# Designing a minibinder for a bacterial tyrosine phosphatase domain protein

The target is a bacterial protein annotated as tyrosine specific protein phosphatases domain-containing protein.

Target sequence: MDYNYLNFNWIIEGALAGAIGATDRNDLYYFKMQEIRSVVRLDENCISAEPWQLTELYEPVTAAEDLNGEQIHRITIFIEEQFEKWERPVVVTCGTGLERTGVILACYLVLVGHQAQSAINLIQDFRNGSLNTDSQKHIVFDYEKMLRSV

Starting binder sequence: NDEDDEDIEDLSEEDKAELAEILAEAEAKYGKYQKLLEELKKLKAQGDDSEEGQKRYAELMRQVKRAKRHFIVTADWYKLRVRLAKERRKQQ

Co-folded model of the target and the binder:
């Protein structure tokens, strides 16, 4: 099988990963071989994972800059529920697996207690090319402020 | 052929400083995890089987799991940074 191109890697080994989104059944089979059981799909042009017996959250967004705090929070809570309550490893995907995916992965780290800057640096190190614009970074900081607000 | 902590002595002062910061963060996260785990043990020992007691236990358990992941991710980040710094050193 020819699967090296999805840029798949774990952020939390066996729990949370990022990747290029699936466009055919072999891509979804690759996720299953990595023991993924749940997919966050951010790109409408990627195929749905549900026919392949994978749980899916479909939260389409055209660009990382269009993500808002309410949508981000729905996604990060879904991620936490999948592996805390259901023991399903999660992959977060978009078209390239870097921009929209990178923002979501960093925001999840903020949810669990990382400072926004540390979350950004960590995801940049794990997924080279992620979070490389000020707009993407500002979204992570804005999410952090939202979580700390009463 | 040691691939252990001795290899970081050859890294730049900037790399060593960044590694020290990540390590300190990991140690702090481990401490928070341990503190929450002790609180969870105390709450369980109280034996409050009421609906409210079960809700408090579930919420504290969620916090314990979050703190554990916070530590694990930071520890894995340290390991990744060490590998990346060693690779840069080999390219010199």
């Amino acid at each position: 099988m020819d699967y090296n191109y999805l840029n798949f890697n774990w952020i939390i080994e066996g729990a949370l990963a990022g990747a290029i989104g699936a466009t055919d059944r072999n891509d979804l089979y690759y996720f299953k071989m990595q023991e993924i059981r749940s997919v966050v799909r951010l790109d409408e042009n990627c195929i749905s994972a549900e026919p392949w017996q994978l749980t899916e959250l479909y939260e389409p967004v055209t660009a990382a800059e269009d993500l808002n705090g309410e949508q981000i929070h729905r996604i990060t809570i879904f991620i936490e529920e999948q592996f805390e309550k259901w023991e399903r490893p999660v992959v977060v995907t978009c078209g390239t697996g870097l921009e929209r995916t990178g923002v979501i992965l960093a925001c999840y780290l903020v949810l669990v207690g990382h400072q926004a800057q540390s979350a950004i640096n960590l995801i940049q190190d794990f997924r080279n090319g992620s979070l490389n614009t000020d707009s993407q970074k500002h979204i992570v900081f804005d999410y952090e402020k939202m979580l700390r607000s009463v | 052929n040691d691939e252990d902590d001795e290899d970081i002595e050859d890294l730049s002062e900037e790399d060593k400083a960044e590694l020290a910061e990540i390590l300190a963060e990991a140690e702090a996260k481990y401490g928070k995890y341990q503190k929450l785990l002790e609180e969870l043990k105390k709450l369980k020992a109280q034996g409050d089987d009421s609906e409210e007691g079960q809700k408090r236990y579930a919420e504290l358990m969620r916090q314990v799991k979050r703190a554990k992941r916070h530590f694990i991710v930071t520890a894995d980040w340290y390991k990744l940074r060490v590998r990346l710094a060693k690779e840069r050193r080999k390219q010199q």

All structures and binding effects described here are predicted by computation, and none is measured.

## Step 1. Binder position 80

Glutamine in place of Leu80, on the binder's second helix, is predicted to strengthen binding. Leucine rests against the target's Asp125 and Phe126. Glutamine keeps both contacts and adds a hydrogen bond to the backbone of Asp125, so its amide probably suits this partly polar patch better than a hydrocarbon tip. Elsewhere, the binder's Trp77 and Leu84 gain contacts, while its His70 loses a hydrogen bond to the target's His114. This variant becomes the reference, the design on which later replacements are made and against which they are judged.

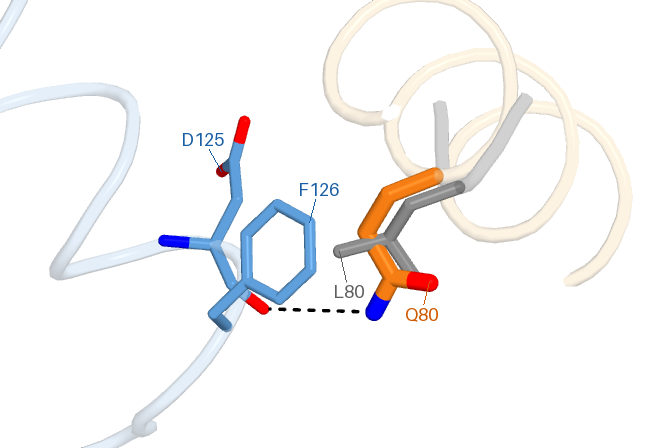
Glutamine (new side chain, orange) in place of Leu80 (old side chain, gray), with the target's Asp125 and Phe126 (blue). Here and below, any dashes link polar atoms that lie close in one sampled model; the discussion ignores those that don't recur across predictions.

## Step 2. Binder position 81

With tyrosine in place of Arg81, computed binding goes down sharply. Arginine forms a salt bridge with the target's Asp125, whereas the variant has no reliably modelled position on the target. Tyrosine carries no positive charge to meet the carboxylate, and losing that pairing is a likely cause. Arg81 stays.

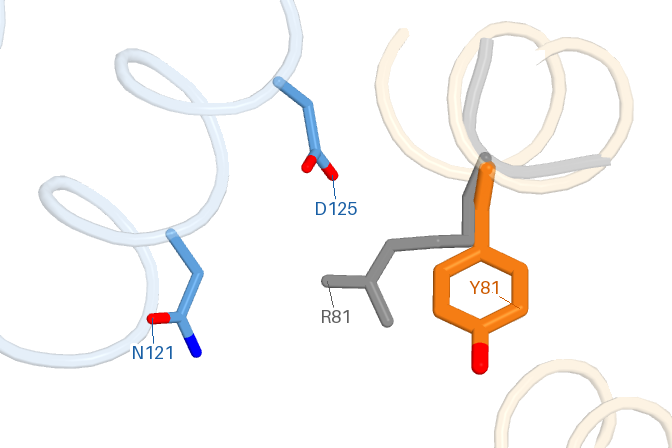
Tyrosine in place of Arg81, laid onto the earlier design's pose, with the target's Asn121 and Asp125.

## Step 3. Binder positions 62, 65, 69 and 80

Methionine in place of Arg62, valine in place of Lys65, lysine in place of Arg69 and isoleucine in place of Gln80 together come out far behind in the prediction. In the reference, the three basic residues gather around the target's Glu84: Arg62 grazes it, Lys65 lies against it, and Arg69 forms a salt bridge with it while touching the target's Phe83.

The variant cannot be placed with confidence. It has less positive charge near an acidic patch and lacks the amide gained in step 1. Either could matter, but no single replacement can be blamed, and none is kept.

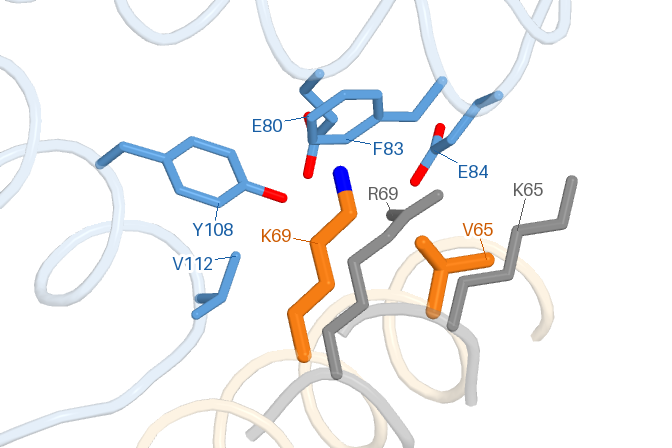
Lysine in place of Arg69 and valine in place of Lys65, laid onto the earlier design's pose, with the target's Glu80, Phe83 and Glu84.

## Step 4. Binder position 73

Lysine in place of Val73 is predicted to weaken binding greatly. Valine nestles among the target's Ile12, Leu109, His114 and Leu122, a largely hydrophobic group. No dependable complex emerges with lysine, presumably because a long, charged side chain is hard to house there. The reference is unchanged.

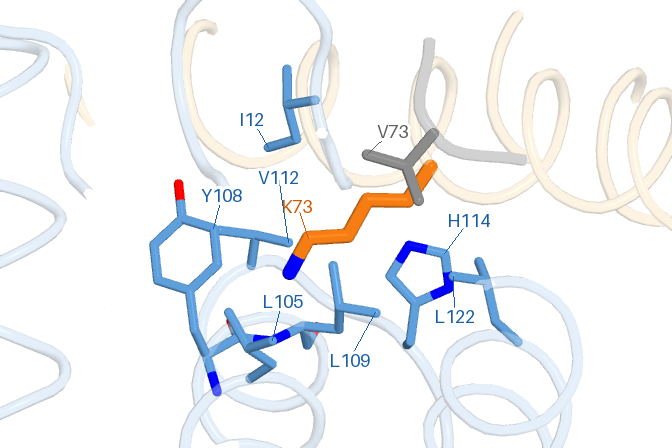
Lysine in place of Val73, laid onto the earlier design's pose, with the target's Ile12, Leu109, His114 and Leu122.

## Step 5. Binder positions 66, 70, 74 and 76

This step puts methionine in place of Arg66, glutamine in place of His70, valine in place of Thr74 and histidine in place of Asp76. Computed binding falls a long way.

Methionine still touches the target's Glu80 and Val112, but gives up arginine's salt bridge to Glu80 and its contact with Leu111. Glutamine trades histidine's contact with the target's His114 for packing and a backbone hydrogen bond at Val112. Val74 remains marginal, and His76 settles against the target's Phe126. Elsewhere, the binder's Lys65 gains a salt bridge to the target's Glu84, while its Gln80 lets go of Asp125. The losses may outweigh the gains, though the effects cannot be separated. The whole set is dropped.

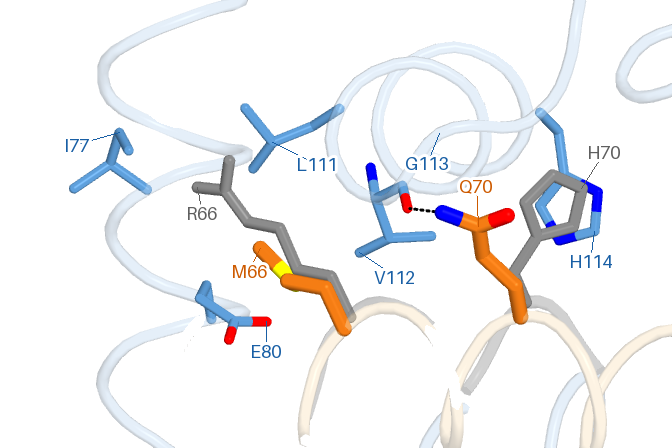
Methionine in place of Arg66 and glutamine in place of His70, with the target's Glu80, Leu111, Val112, Gly113 and His114.

## Step 6. Binder position 69

Proline in place of Arg69 comes out far behind in the prediction, and the binder's placement becomes uncertain. Arginine's salt bridge to the target's Glu84 and contact with Phe83 may be only part of the loss. Proline cannot donate a backbone hydrogen bond, so it probably distorts the helix that carries the interface. Arg69 is retained.

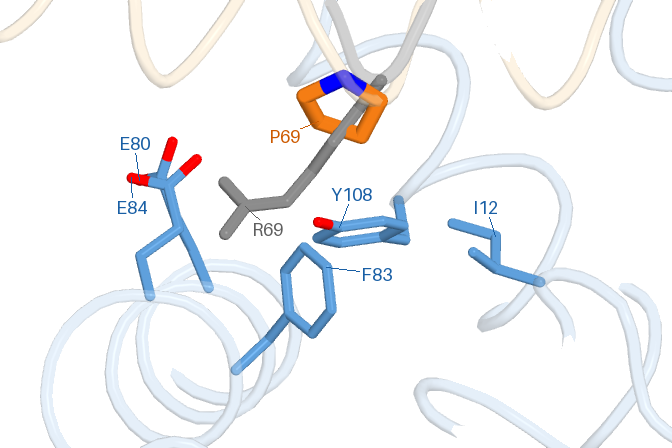
Proline in place of Arg69, with the target's Phe83 and Glu84.

## Step 7. Binder position 74

Computed binding drops steeply with serine in place of Thr74. Threonine only brushes the target's His114, and serine differs by just a methyl group, yet the variant yields no trustworthy arrangement. The contacts do not explain so large an effect. The reference keeps threonine.

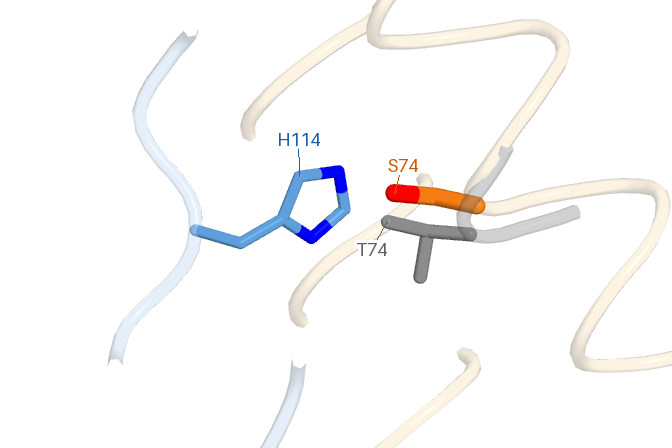
Serine in place of Thr74, with the target's His114.

## Step 8. Binder position 84

Glycine in place of Leu84 is predicted to weaken binding severely. Leucine leans on the target's Asp125, and without it the binder finds no convincing position. Glycine removes the packing surface and also favors a helix much less than leucine does, so both contact and local structure may suffer. The replacement is discarded.

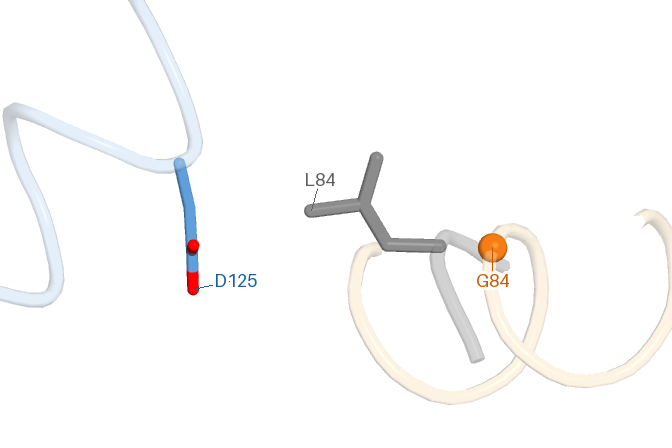
Glycine in place of Leu84, with the target's Asp125.

## Step 9. Binder position 73

With glutamine in place of Val73, the design falls far behind in the prediction. As with lysine, valine's fit against the target's Ile12, Leu109 and Leu122 gives way to an unresolved complex. Glutamine is neutral, so charge alone cannot account for both results. The site more likely resists a long side chain with a polar end. Val73 remains.

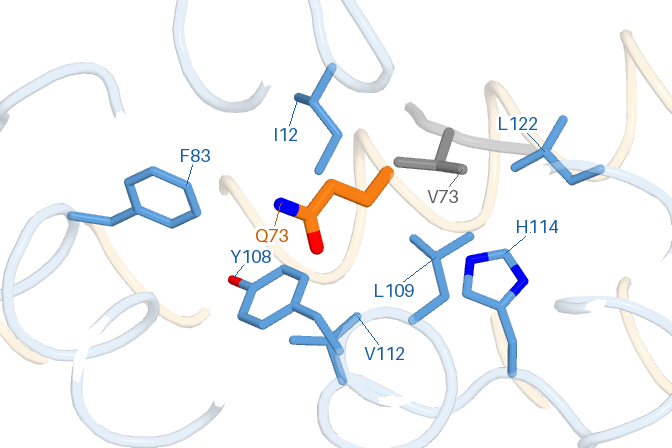
Glutamine in place of Val73, with the target's Ile12, Leu109, His114 and Leu122.

## Step 10. Binder position 77

Arginine in place of Trp77 sends computed binding far down. Tryptophan spreads across the target's Ser118, Asn121, Leu122, Asp125 and Phe126, and hydrogen bonds to Asp125. Arginine could in principle pair with that aspartate, but no reliable binding geometry appears. A flat ring that both packs and donates a hydrogen bond seems to serve better than a flexible, charged chain. Tryptophan is kept.

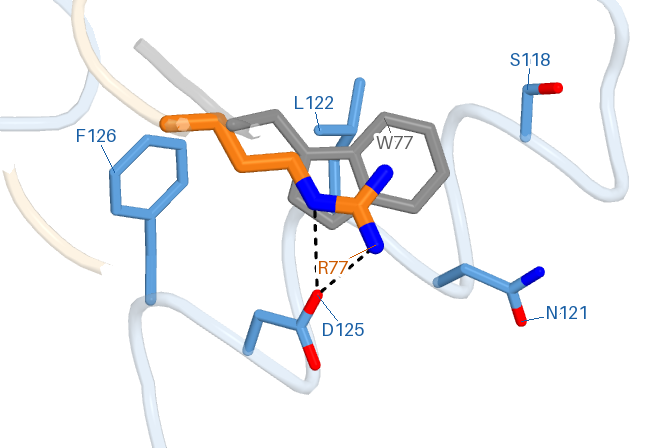
Arginine in place of Trp77, with the target's Ser118, Asn121, Leu122, Asp125 and Phe126.

## Step 11. Binder position 70

Serine in place of His70 is predicted to strengthen binding greatly. Histidine lies against the target's loop residues Gly113 and His114. Serine instead touches Val112 and hydrogen bonds to His114.

The binder's first helix also joins the interface. Its Glu25 hydrogen bonds to the target's Ser118, which the binder's Trp77 no longer touches. Its Lys29 hydrogen bonds to the backbone of the target's Gly113 and rests on His114. A plausible reading is that the smaller side chain lets both helices settle closer to the loop. This design becomes the reference.

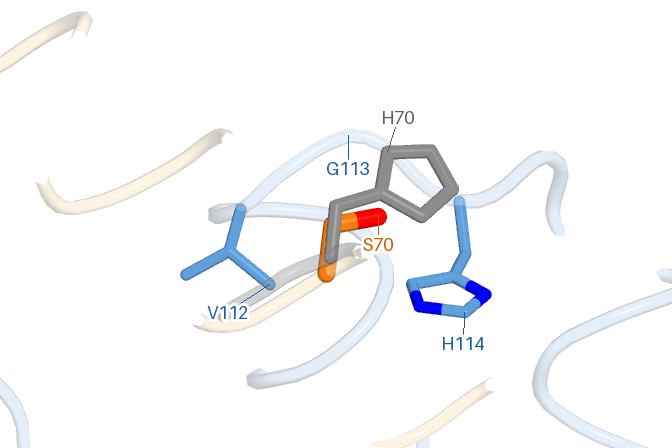
Serine in place of His70, with the target's Val112, Gly113 and His114.

## Step 12. Binder positions 65, 69, 73 and 77

Arginine in place of Lys65, isoleucine in place of Arg69, threonine in place of Val73 and histidine in place of Trp77 together come out ahead in the prediction.

The salt bridge to the target's Glu84 passes from binder position 69 to Arg65, while Ile69 leaves the target's Phe83 and Glu84 for hydrophobic contact with Val112. Threonine, shaped much like valine, keeps the target's Ile12 and Leu109, loses Ile11 and Leu122, and adds a hydrogen bond to His114. Histidine gives up tryptophan's contact with the target's Phe126 but preserves those with Asn121, Leu122 and Asp125, including the hydrogen bond. Nearby, the binder's Lys29 shifts its hydrogen bond to His114, and its Arg62 meets the target's Glu80.

The gain belongs to the set as a whole. Still, it suggests that position 73 tolerates polarity in a compact side chain, and that position 69 can do without a charge when a neighbor supplies the salt bridge. All four replacements enter the reference.

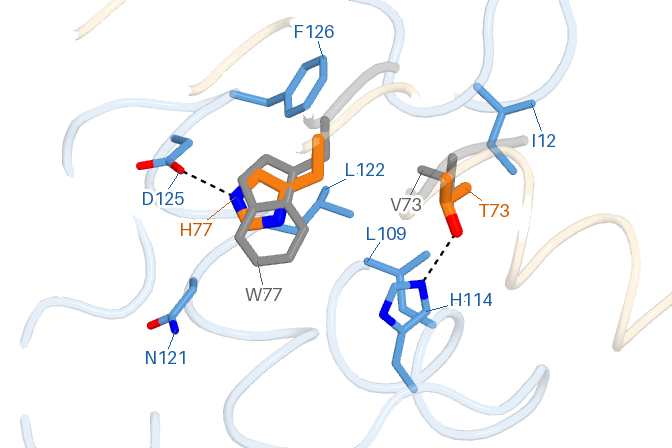
Histidine in place of Trp77 and threonine in place of Val73, with the target's Ile12, Leu109, His114, Asn121, Leu122 and Asp125.

## Step 13. Binder position 80

Glutamate in place of Gln80 leaves computed binding about the same. It still touches the target's Phe126 but loses both the packing and the backbone hydrogen bond at Asp125. That bond therefore appears dispensable in this reference, perhaps because the binder's His77 and Arg81 also hold the aspartate. Gln80 stays.

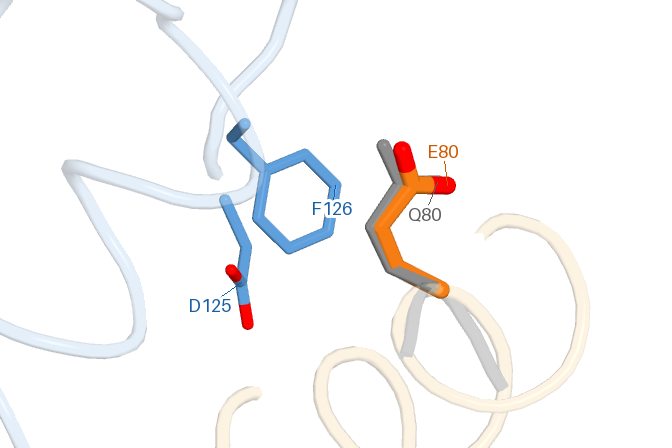
Glutamate in place of Gln80, with the target's Asp125 and Phe126.

## Step 14. Binder position 81

Lysine in place of Arg81 comes out roughly level in the prediction. It preserves the salt bridge to the target's Asp125 and also lies against that residue. Taken with the tyrosine result, this suggests that positive charge matters more than which basic residue provides it. The reference retains arginine.

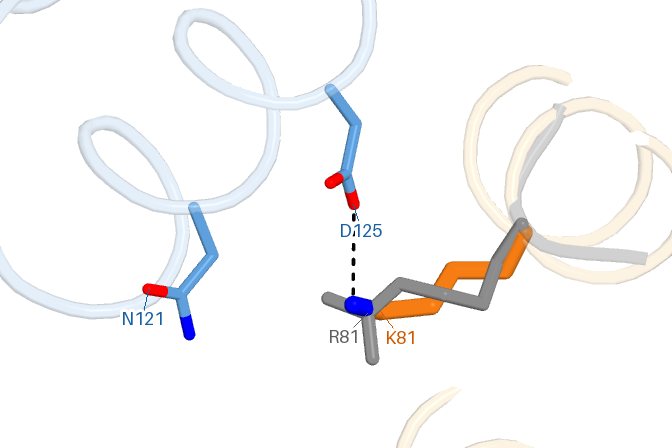
Lysine in place of Arg81, with the target's Asn121 and Asp125.

## Step 15. Binder position 43

Isoleucine in place of Leu43 makes little difference to predicted binding. Neither residue at this first-helix position maintains contact with the target, and their similar size and hydrophobicity give little reason to expect a change. Leucine is kept.

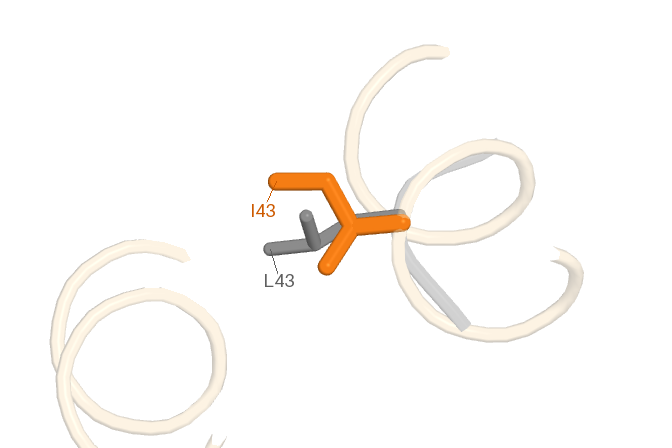
Isoleucine in place of Leu43, with no target residue near enough to be drawn.

## The resulting design

The best design is the reference from step 12, carrying Arg65, Ile69, Ser70, Thr73, His77 and Gln80. It comes out far ahead of the starting binder in the prediction, and its interface is modelled with confidence.

Final binder sequence: NDEDDEDIEDLSEEDKAELAEILAEAEAKYGKYQKLLEELKKLKAQGDDSEEGQKRYAELMRQVRRAKISFITTADHYKQRVRLAKERRKQQ

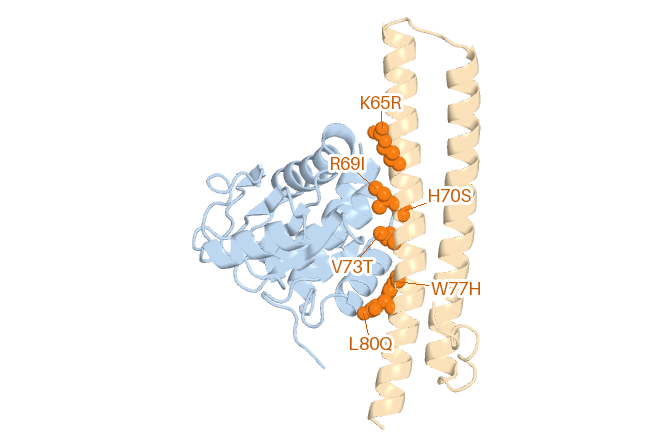
The final complex, with the target in pale blue, the binder in pale orange and side chains that differ from the start as orange spheres.

## What this target asks of a binder

The predictions favor a helix that meets an acidic patch at each end of the site. Arginines at binder positions 62, 65 and 66 face the target's Glu80 and Glu84. At the other end, the target's Asp125 is met by arginine or lysine at position 81, a hydrogen-bonding ring at 77 and leucine at 84. Glutamine at 80 is favored over leucine, and glutamate does about as well in the final design.

Between these patches, the predictions favor compact side chains: valine or threonine at 73 against the target's Ile12 and Leu109, and serine at 70 by its Val112, with isoleucine accepted alongside at 69. Serine at 70 also accompanies hydrogen bonds from the binder's Glu25 and Lys29 to the target's Ser118 and His114.

The predictions disfavor long polar side chains at 73, arginine at 77, tyrosine at 81, and helix-disrupting residues such as proline at 69 or glycine at 84. They also favor threonine over serine at 74, for reasons the contacts leave open.